# Designing an antibody Fv against transcription initiation protein

Target (transcription initiation protein, possibly a single domain of it): MSGVRFPPPAPRLFRSSALTPLPKRRAIAHAAGMTKYLISFPSAAMQVSPEDLPAVGDAARAVIEEAKAAGVYVFGGGIHEGVAPVRVSADGAVSAEIYPGSHLDGGFTVLELPSRDAAIAWSRKMATACQCDQELREFMYDPAS

Starting antibody Fv: VH: QVQLQESGPGLVAPSQSLSITCTVSGFSSTKYVDNWVRQPPGKGLEWLGMIIYYGWTRYNSALKSRLSISKDNSKSQVFLKMNSLHTDDTARYYCARLESPSSVYWGQGTTLTVSS VL: DIVLTQSPASLSASVGETVTITCRASGNINNKLAWYQQKQGKSPQLLVYYADKLADGVPSRFSGSGSGTQYSLKINSLQPDDFGSYYCQHYKRLPVTFGGGTKLEIK

Predicted starting complex, target first:
């Protein structure tokens, strides 16, 4: 999972006057009742010993492949722990001083699923694979994304 | 049989950055954890961090803000970078591959001296 | 972080003697402990893993023991090749840490 960034949401200010229709795939998924969910854990939650980390990685990849085969996988990855986060201002300033209380590390997986119950079931699969509890959050519907 | 060899700059001025390369050769398991460990002259071993074969990294919490570990699988290389060096960083730097609790392979180590 | 306190820091002994080196952990490490030997100028070499299991090729005069927070490495009938430094290392969780080392010198 390491080496893949979780992309930020796209900004939606100042769209052109000739708006392009949204991708058909997103409208179809929403009409089918699909919702995007974030399944994540912070780095500190994973208390696995080093000798078990390869097996954890394999198990997590197997869950990801299962999600891909089921057509529900959107994106996933680990936040690169060796690369310090920065805060970027609209004027282009770059600061190592991120917001107080900000704590974004660990692993993240985004799935598109038909229900919260399905999302809990996938979270259980990921918790078993990672040998730590998973945090489940639901994204709002966004026709532009 | 797995063999590891470290290579680095030898001598670096304070406040500069270190880059050490660990080159891995020989046949190895496809599942492993590569570690960086250092040893100041006449002192004990200090774990710096690790990178798992699928790219996930973890670091010594005291040094985390200054360390970065990465790899290039196409060259069978693992990299240690350390910023903002000071004289206390003078040490022999080792890479070590862990394949199981009973199977660990160490490089010979490379000496880094931080001096003006 | 789990701290390993290793004792003694140094030890002098004669060939043929039996010595014991101890390693105390600041928290339960559930036998996830390794012992390493390091001869001067050389890389560390694994002696013991999982507290009491000998690595391949390690002579049976070496033995590890302990549980919980208390661990020991025993070397029976010291040979000239056994002199050097010894380190315990836990791998219960991250970060892994090493003990401070024990230097074993010939008397």
């Amino acid at each position: 999972m390491s080496g893949v960034r979780f992309p930020p949401p796209a900004p939606r200010l100042f769209r052109s006057s000739a708006l392009t229709p949204l991708p058909k795939r997103r409208a179809i998924a929403h009409a089918a009742g699909m919702t995007k969910y974030l399944i994540s854990f912070p780095s500190a939650a994973m208390q696995v010993s080093p000798e078990d980390l390869p097996a954890v990685g394999d198990a997590a990849r197997a869950v990801i492949e299962e999600a891909k085969a089921a057509g529900v996988y959107v994106f996933g990855g680990g936040i690169h722990e060796g690369v310090a986060p920065v805060r970027v201002s609209a004027d282009g300033a770059v600061s190592a001083e991120i917001y107080p209380g900000s704590h974004l590390d660990g692993g993240f997986t985004v799935l598109e699923l038909p229900s919260r119950d399905a999302a809990i079931a996938w979270s259980r699969k990921m918790a078993t694979a990672c040998q730590c509890d998973q945090e489940l959050r639901e994204f709002m519907y966004d026709p532009a994304s | 049989q797995v063999q590891l060899q470290e290579s680095g700059p030898g001598l670096v001025a304070p406040s500069q950055s270190l880059s050490i390369t660990c080159t891995v050769s020989g046949f190895s398991s496809t599942k492993y954890v590569d570690n960086w460990v250092r040893q100041p002259p006449g002192k004990g071993l200090e774990w710096l961090g690790m990178i798992i074969y699928y790219g996930w990294t973890r670091y010594n919490s005291a040094l985390k803000s200054r360390l970065s570990i990465s790899k290039d699988n196409s060259k069978s290389q693992v990299f240690l970078k350390m910023n903002s060096l000071h004289t206390d960083d003078t040490a022999r730097y080792y890479c070590a591959r862990l394949e199981s609790p009973s199977s660990v392979y160490w490089g010979q180590g490379t000496t880094l001296t931080v001096s003006s | 972080d789990i701290v390993l306190t290793q004792s003694p820091a140094s030890l002098s002994a004669s060939v043929g003697e039996t010595v014991t080196i101890t390693c105390r952990a600041s928290g339960n490490i559930n036998n996830k402990l390794a012992w390493y030997q390091q001869k001067q100028g050389k890389s560390p070499q694994l002696l013991v893993y999982y507290a009491d299991k000998l690595a391949d090729g390690v002579p049976s005069r070496f033995s590890g023991s302990g549980s919980g927070t208390q661990y020991s490495l025993k070397i029976n009938s010291l040979q000239p090749d056994d002199f050097g430094s010894y380190y315990c290392q836990h791998y219960k969780r991250l970060p892994v840490t090493f003990g401070g080392g024990t230097k074993l010198e010939i008397k």

The site spans target Ser43 to Arg61, a largely helical stretch, plus Glu81 and Gly82 in a separate loop. It mixes nonpolar residues (Met46, Pro50, Leu53, Pro54) with acidic ones (Glu51, Asp52, Asp58, Glu81). Numbering is sequential along each chain and follows no antibody scheme. All structures and outcomes here are computed predictions, and none comes from an experiment.

Trial 1. Heavy-chain p.Thr57Asn + p.Tyr59Gln + light-chain p.Tyr91Asn leaves computed binding about level, so the starting design remains the current lead. Light-chain Asn91 gives up the tyrosine's contact with target Pro50 but hydrogen-bonds to target Ser49 and Glu51. Heavy-chain Gln59 leaves target Glu81 and Gly82, which position 57 still only grazes. The pose shifts and heavy-chain Tyr53 and Tyr54 lose hydrogen bonds, so gains and losses may cancel.

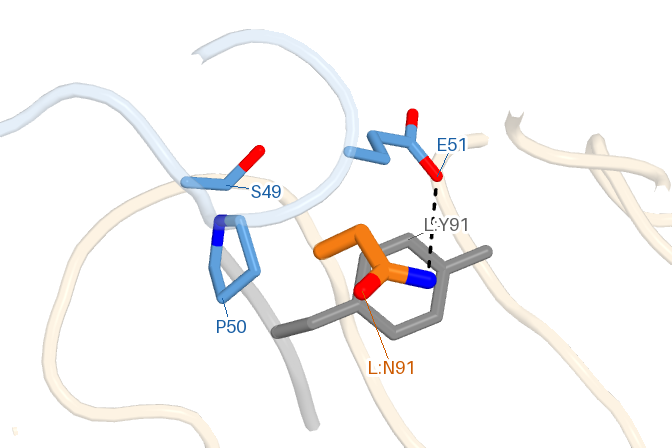
Light-chain p.Tyr91Asn beside target Ser49, Pro50 and Glu51, with the old side chain gray, the new one orange and target residues blue. Here and below, any dashes link polar atoms that lie close in one sampled model; the text goes by what most predictions agree on, which may be fewer bonds.

Trial 2. Heavy-chain p.Val33Thr + p.Ile52Arg + light-chain p.Leu94Pro is a far poorer predicted binder. In the current lead, these side chains rest against target Pro54, Leu53 and Pro50, respectively. The variant has no reliable pose, but adding a hydroxyl and a charge plausibly suits this nonpolar patch badly.

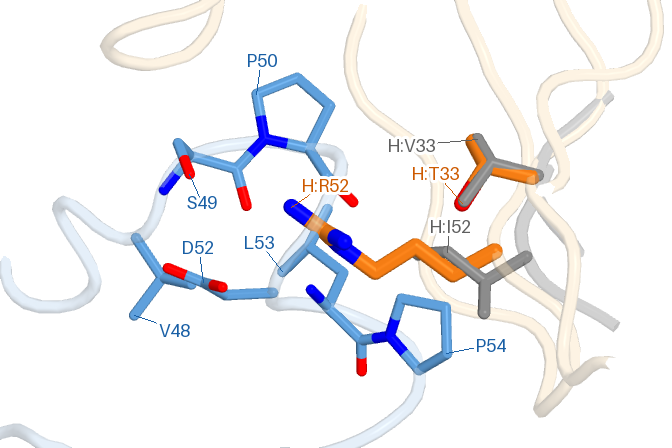
Heavy-chain p.Val33Thr + p.Ile52Arg, overlaid on the earlier pose near target Pro50, Leu53 and Pro54.

Trial 3. With heavy-chain p.Tyr54Asp + p.Arg58Ile + p.Pro101Tyr + light-chain p.Tyr91Phe, computed binding goes down sharply. Heavy-chain Tyr54 normally lies across target Pro54, Gly57 and Arg61, heavy-chain Arg58 pairs with target Glu81, and the other two positions touch target Glu51. The new contacts are uncertain, though a short carboxylate would cover less helix and might repel target Asp58.

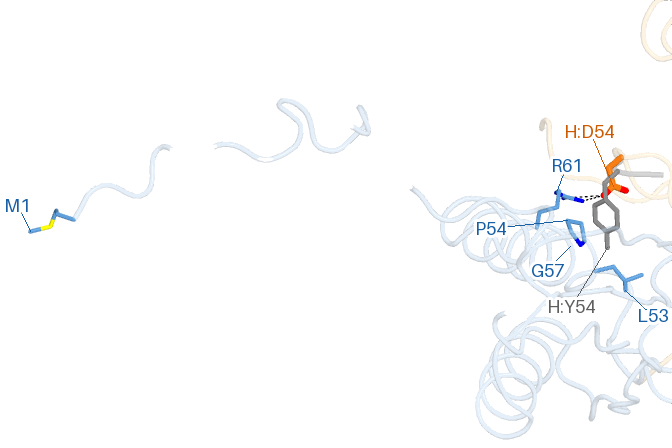
Heavy-chain p.Tyr54Asp with target Leu53, Pro54, Gly57 and Arg61.

Trial 4. Heavy-chain p.Ile52Leu + light-chain p.Arg93Ser is expected to hurt. The original residues contact target Leu53 and Gln47, respectively, and the variant cannot be placed with confidence. Leucine is about as nonpolar as isoleucine, so either its different branching or the shorter light-chain residue could be responsible.

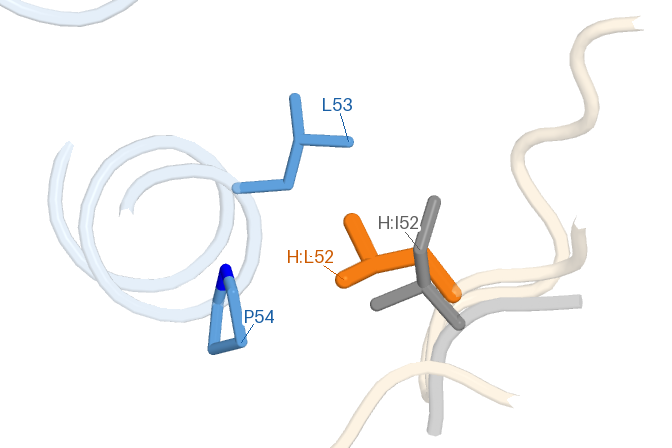
Heavy-chain p.Ile52Leu with target Leu53 and Pro54.

Trial 5. Heavy-chain p.Tyr53Ser + p.Leu98Ala + p.Pro101Ile + light-chain p.Val96Ile is expected to be a weaker binder. Before editing, heavy-chain Leu98 and light-chain Val96 meet target Pro50, heavy-chain Pro101 meets target Glu51, and heavy-chain Tyr53 reaches target Pro54 and Asp58. Disturbed packing around the target prolines is a possible cause, but no dependable pose shows it.

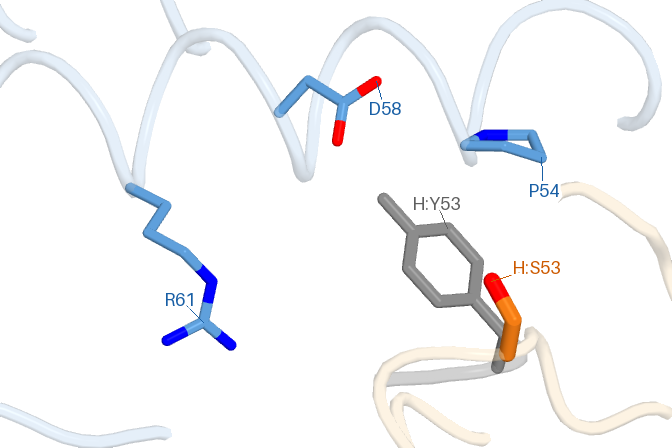
Heavy-chain p.Tyr53Ser with target Pro54, Asp58 and Arg61.

Trial 6. Heavy-chain p.Tyr32His + p.Tyr54Trp + p.Tyr59Ala + p.Pro101Arg is a comparable predicted binder and is not kept. Heavy-chain Arg101 adds a salt bridge to target Glu51, while heavy-chain Trp54 still covers target Gly57 and Arg61 but drops the hydrogen bond to the target Leu53 backbone. Heavy-chain His32 and Ala59 make little or no contact, so these losses may offset the new charge pair.

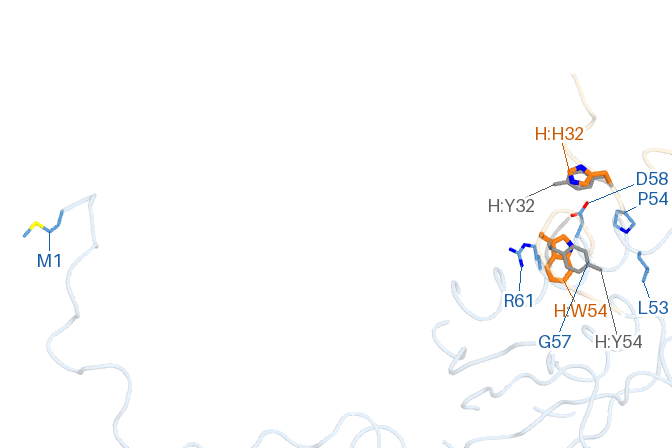
Heavy-chain p.Tyr32His + p.Tyr54Trp with target Pro54, Gly57, Asp58 and Arg61.

Trial 7. Heavy-chain p.Ile52Tyr + light-chain p.Lys32Asn + p.Tyr91Thr is predicted to destabilize the complex greatly. Light-chain Lys32 forms salt bridges with target Glu51 and Asp52 that neutral asparagine cannot replace. The light-chain ring over target Pro50 also goes, and heavy-chain Tyr52 may crowd target Leu53. The pose is unresolved, and any of these could contribute.

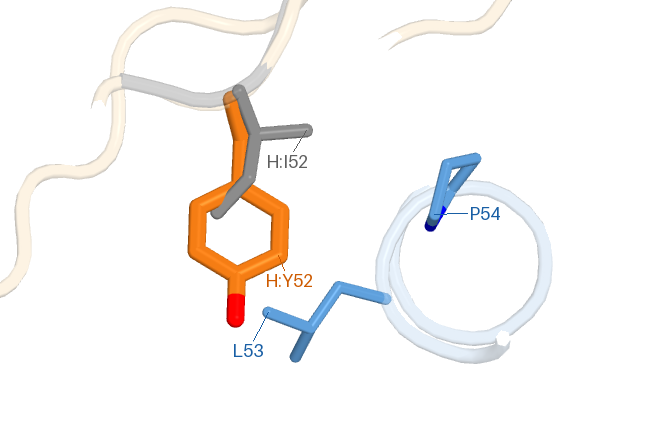
Heavy-chain p.Ile52Tyr, overlaid on the earlier pose near target Leu53 and Pro54.

Trial 8. Heavy-chain p.Tyr54Gln + p.Arg58Leu is expected to make little difference, and the current lead stands. In a shifted pose, heavy-chain Gln54 hydrogen-bonds to target Asp58 and the target Pro54 backbone. Heavy-chain Leu58 trades the salt bridge to target Glu81 for contact with the target's N-terminus. Heavy-chain Trp56 covers more helix, perhaps compensating for contacts that heavy-chain Met50 and Tyr53 lose.

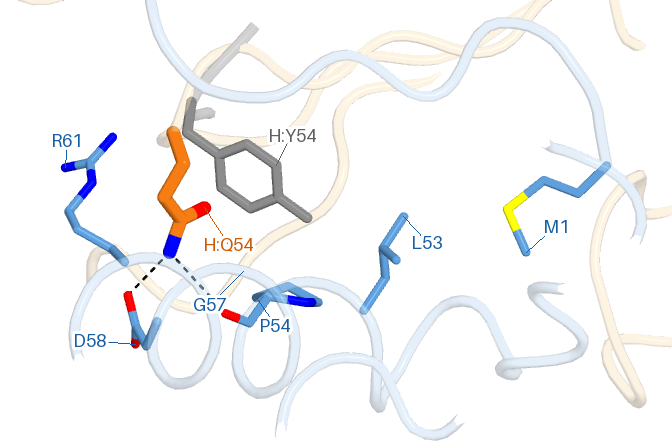
Heavy-chain p.Tyr54Gln with target Pro54, Gly57 and Asp58.

Trial 9. Heavy-chain p.Tyr53Trp + light-chain p.Pro95Gly is expected to be a much weaker binder. Heavy-chain Tyr53 touches target Pro54 and hydrogen-bonds to target Asp58, whereas light-chain Pro95 has no lasting target contact. The bulkier indole may fit poorly, or glycine may loosen its loop in this design; no trustworthy pose emerges to settle it.

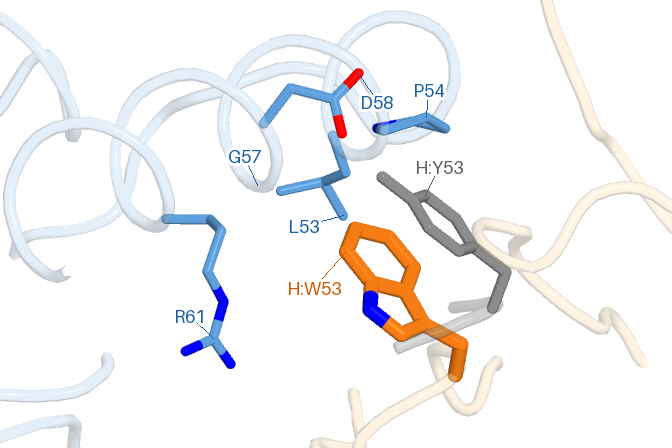
Heavy-chain p.Tyr53Trp with target Pro54, Gly57 and Asp58.

Trial 10. With heavy-chain p.Tyr54Glu + p.Arg58Leu + light-chain p.Tyr91Phe, computed binding goes down steeply. The new contacts cannot be assigned. Since trial 8 tolerates the same leucine, suspicion falls on placing glutamate near target Asp58, or on removing the hydroxyl from the light-chain ring beside target Pro50 and Glu51.

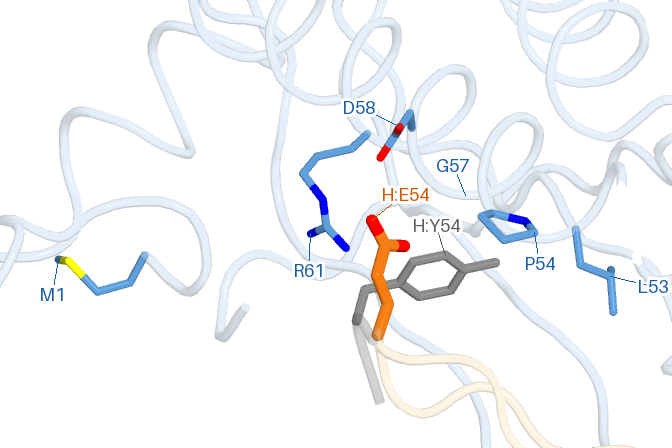
Heavy-chain p.Tyr54Glu with target Gly57, Asp58 and Arg61.

Trial 11. Heavy-chain p.Tyr53Asn + p.Tyr59Asn is a better predicted binder and becomes the current lead. Both asparagines only brush the target, at Pro54 and at Glu81 and Gly82, respectively. However, heavy-chain Tyr54 moves its hydrogen bonding from the target Leu53 backbone to target Asp58, and heavy-chain Lys31 settles against target Pro54. The smaller residue 53 may give these neighbors room, although heavy-chain Met50 and Leu98 lose contact with target Pro50.

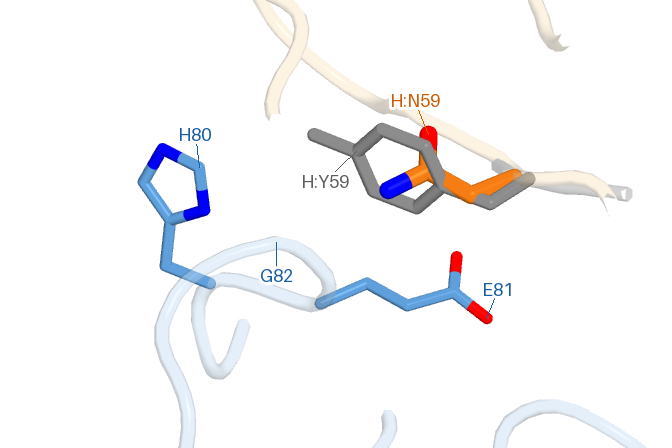
Heavy-chain p.Tyr59Asn with target His80, Glu81 and Gly82.

Trial 12. Heavy-chain p.Trp56Gln + p.Arg58His is predicted to destabilize the complex. In the current lead, heavy-chain Trp56 spreads over target Met46, Val56, Gly57 and Ala60, and glutamine holds none of them. Heavy-chain His58 gains a hydrogen bond to target Glu81, probably too little to repay the loss of a broad nonpolar contact.

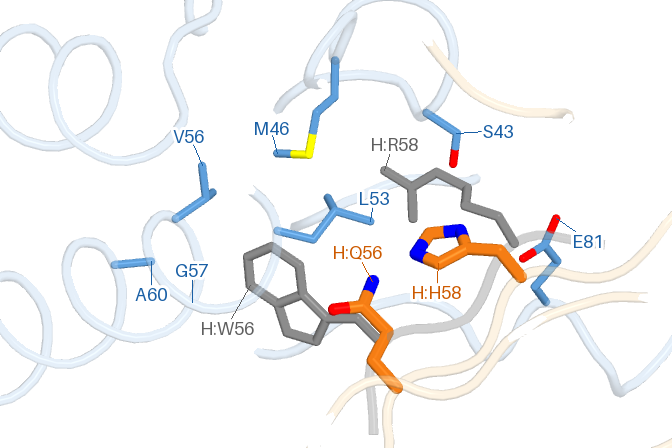
Heavy-chain p.Trp56Gln + p.Arg58His with target Met46, Val56, Gly57, Ala60 and Glu81.

Trial 13. Heavy-chain p.Asn59Tyr + p.Ser102Ala + p.Val104Ile + light-chain p.Arg93Lys is expected to help and is carried forward. The restored heavy-chain Tyr59 again lies against target Glu81 and Gly82, and heavy-chain Trp56 extends to target Leu53. Heavy-chain positions 102 and 104 stay off the target, while light-chain Lys93 only skims it. The returning ring is the most visible explanation, but its effect is not isolated.

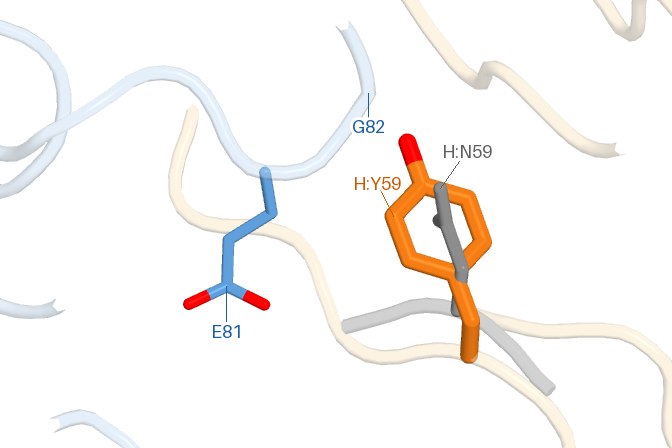
Heavy-chain p.Asn59Tyr with target Glu81 and Gly82.

Trial 14. With light-chain p.Asp52Ser + p.Lys92Tyr + p.Pro95Gly, computed binding goes up, and this variant becomes the current lead. Contacts at the edited sites do not explain it: positions 52 and 95 have no steady ones, and position 92 loses its backbone hydrogen bond to target Ser49. The benefit may be indirect, since heavy-chain Arg58 now hydrogen-bonds to the backbone of target Met46 and Val48. Heavy-chain Met50 also regains target Pro50 as light-chain Leu94 and Val96 release it.

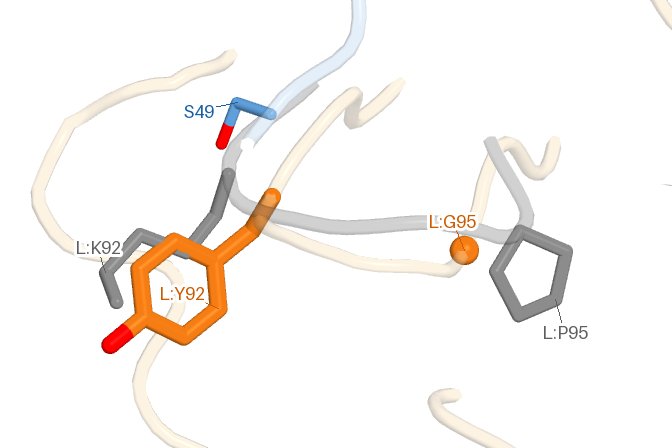
Light-chain p.Lys92Tyr + p.Pro95Gly with target Ser49.

Trial 15. Heavy-chain p.Ile52Leu + p.Leu98Tyr is a much poorer predicted binder. In the current lead, heavy-chain Ile52 fits against target Leu53 and Pro54, while heavy-chain Leu98 has no stable target contact. As in trial 4, no convincing pose results, which suggests that isoleucine's shape matters, though the larger Tyr98 could also interfere.

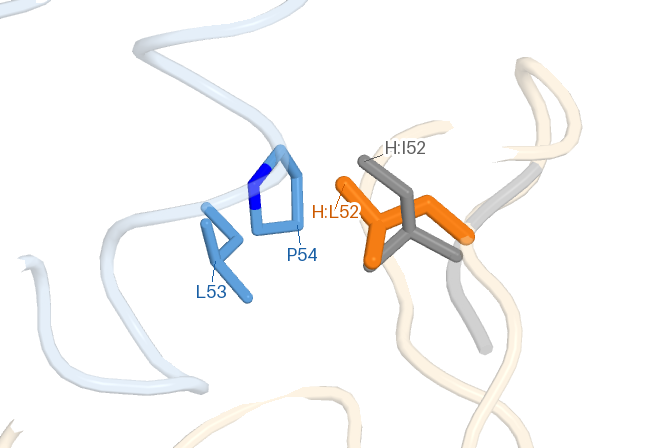
Heavy-chain p.Ile52Leu with target Leu53 and Pro54.

Trial 16. Heavy-chain p.Tyr54Lys + p.Arg58Trp is expected to hurt severely. Heavy-chain Lys54 still touches target Gly57, but loses target Asp58 and brings a positive charge close to target Arg61. Heavy-chain Trp58 stays against target Leu53 without arginine's hydrogen bonds to the target backbone. The pose shifts, and repulsion and lost bonds may both contribute.

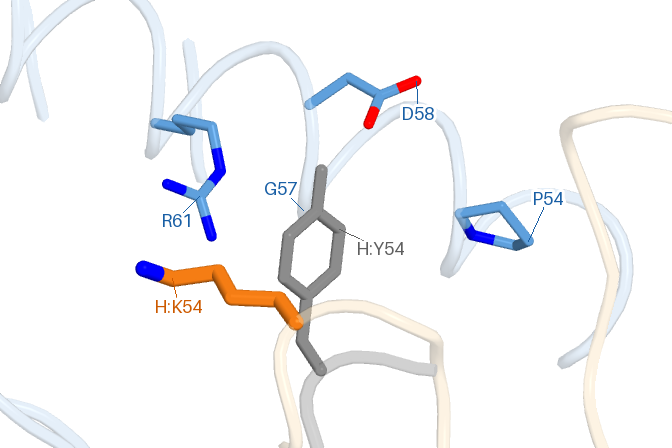
Heavy-chain p.Tyr54Lys with target Pro54, Gly57, Asp58 and Arg61.

The best design is that of trial 14, a far better predicted binder than the start, with a confidently modelled interface. It carries heavy-chain p.Tyr53Asn + p.Ser102Ala + p.Val104Ile + light-chain p.Asp52Ser + p.Lys92Tyr + p.Arg93Lys + p.Pro95Gly.

Final sequence: VH: QVQLQESGPGLVAPSQSLSITCTVSGFSSTKYVDNWVRQPPGKGLEWLGMIINYGWTRYNSALKSRLSISKDNSKSQVFLKMNSLHTDDTARYYCARLESPASIYWGQGTTLTVSS VL: DIVLTQSPASLSASVGETVTITCRASGNINNKLAWYQQKQGKSPQLLVYYASKLADGVPSRFSGSGSGTQYSLKINSLQPDDFGSYYCQHYYKLGVTFGGGTKLEIK

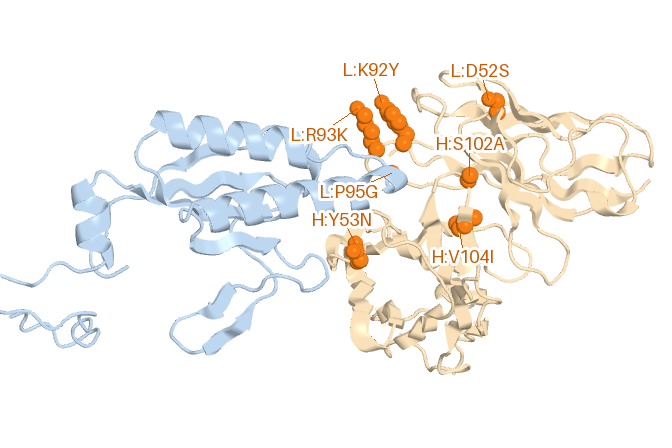
The whole final complex, with the target pale blue, the binder pale orange and side chains that differ from the start as orange spheres.

Against this target, the predictions favor close-fitting nonpolar side chains at the center: heavy-chain Val33, Met50 and Ile52 on target Pro50, Leu53 and Pro54, and a broad aromatic, heavy-chain Trp56, reaching from target Met46 to Ala60. Heavy-chain position 54 suits an uncharged residue able to cover the helix and hydrogen-bond, with tyrosine beside a small Asn53 in the best design.

Around that center, they favor positive partners for the target's acids: light-chain Lys32 for Glu51 and Asp52, heavy-chain Lys31 for Asp58, and heavy-chain Lys64 for Glu81. Heavy-chain Arg58 donates hydrogen bonds to the target backbone, while heavy-chain Tyr59 and light-chain Tyr91 add aromatic packing.

The predictions argue against replacing heavy-chain Ile52, even with leucine, placing either charge at heavy-chain position 54, or removing heavy-chain Trp56 or light-chain Lys32. Because every trial combines edits, these preferences are inferences, firmest where they recur at heavy-chain positions 52 and 54.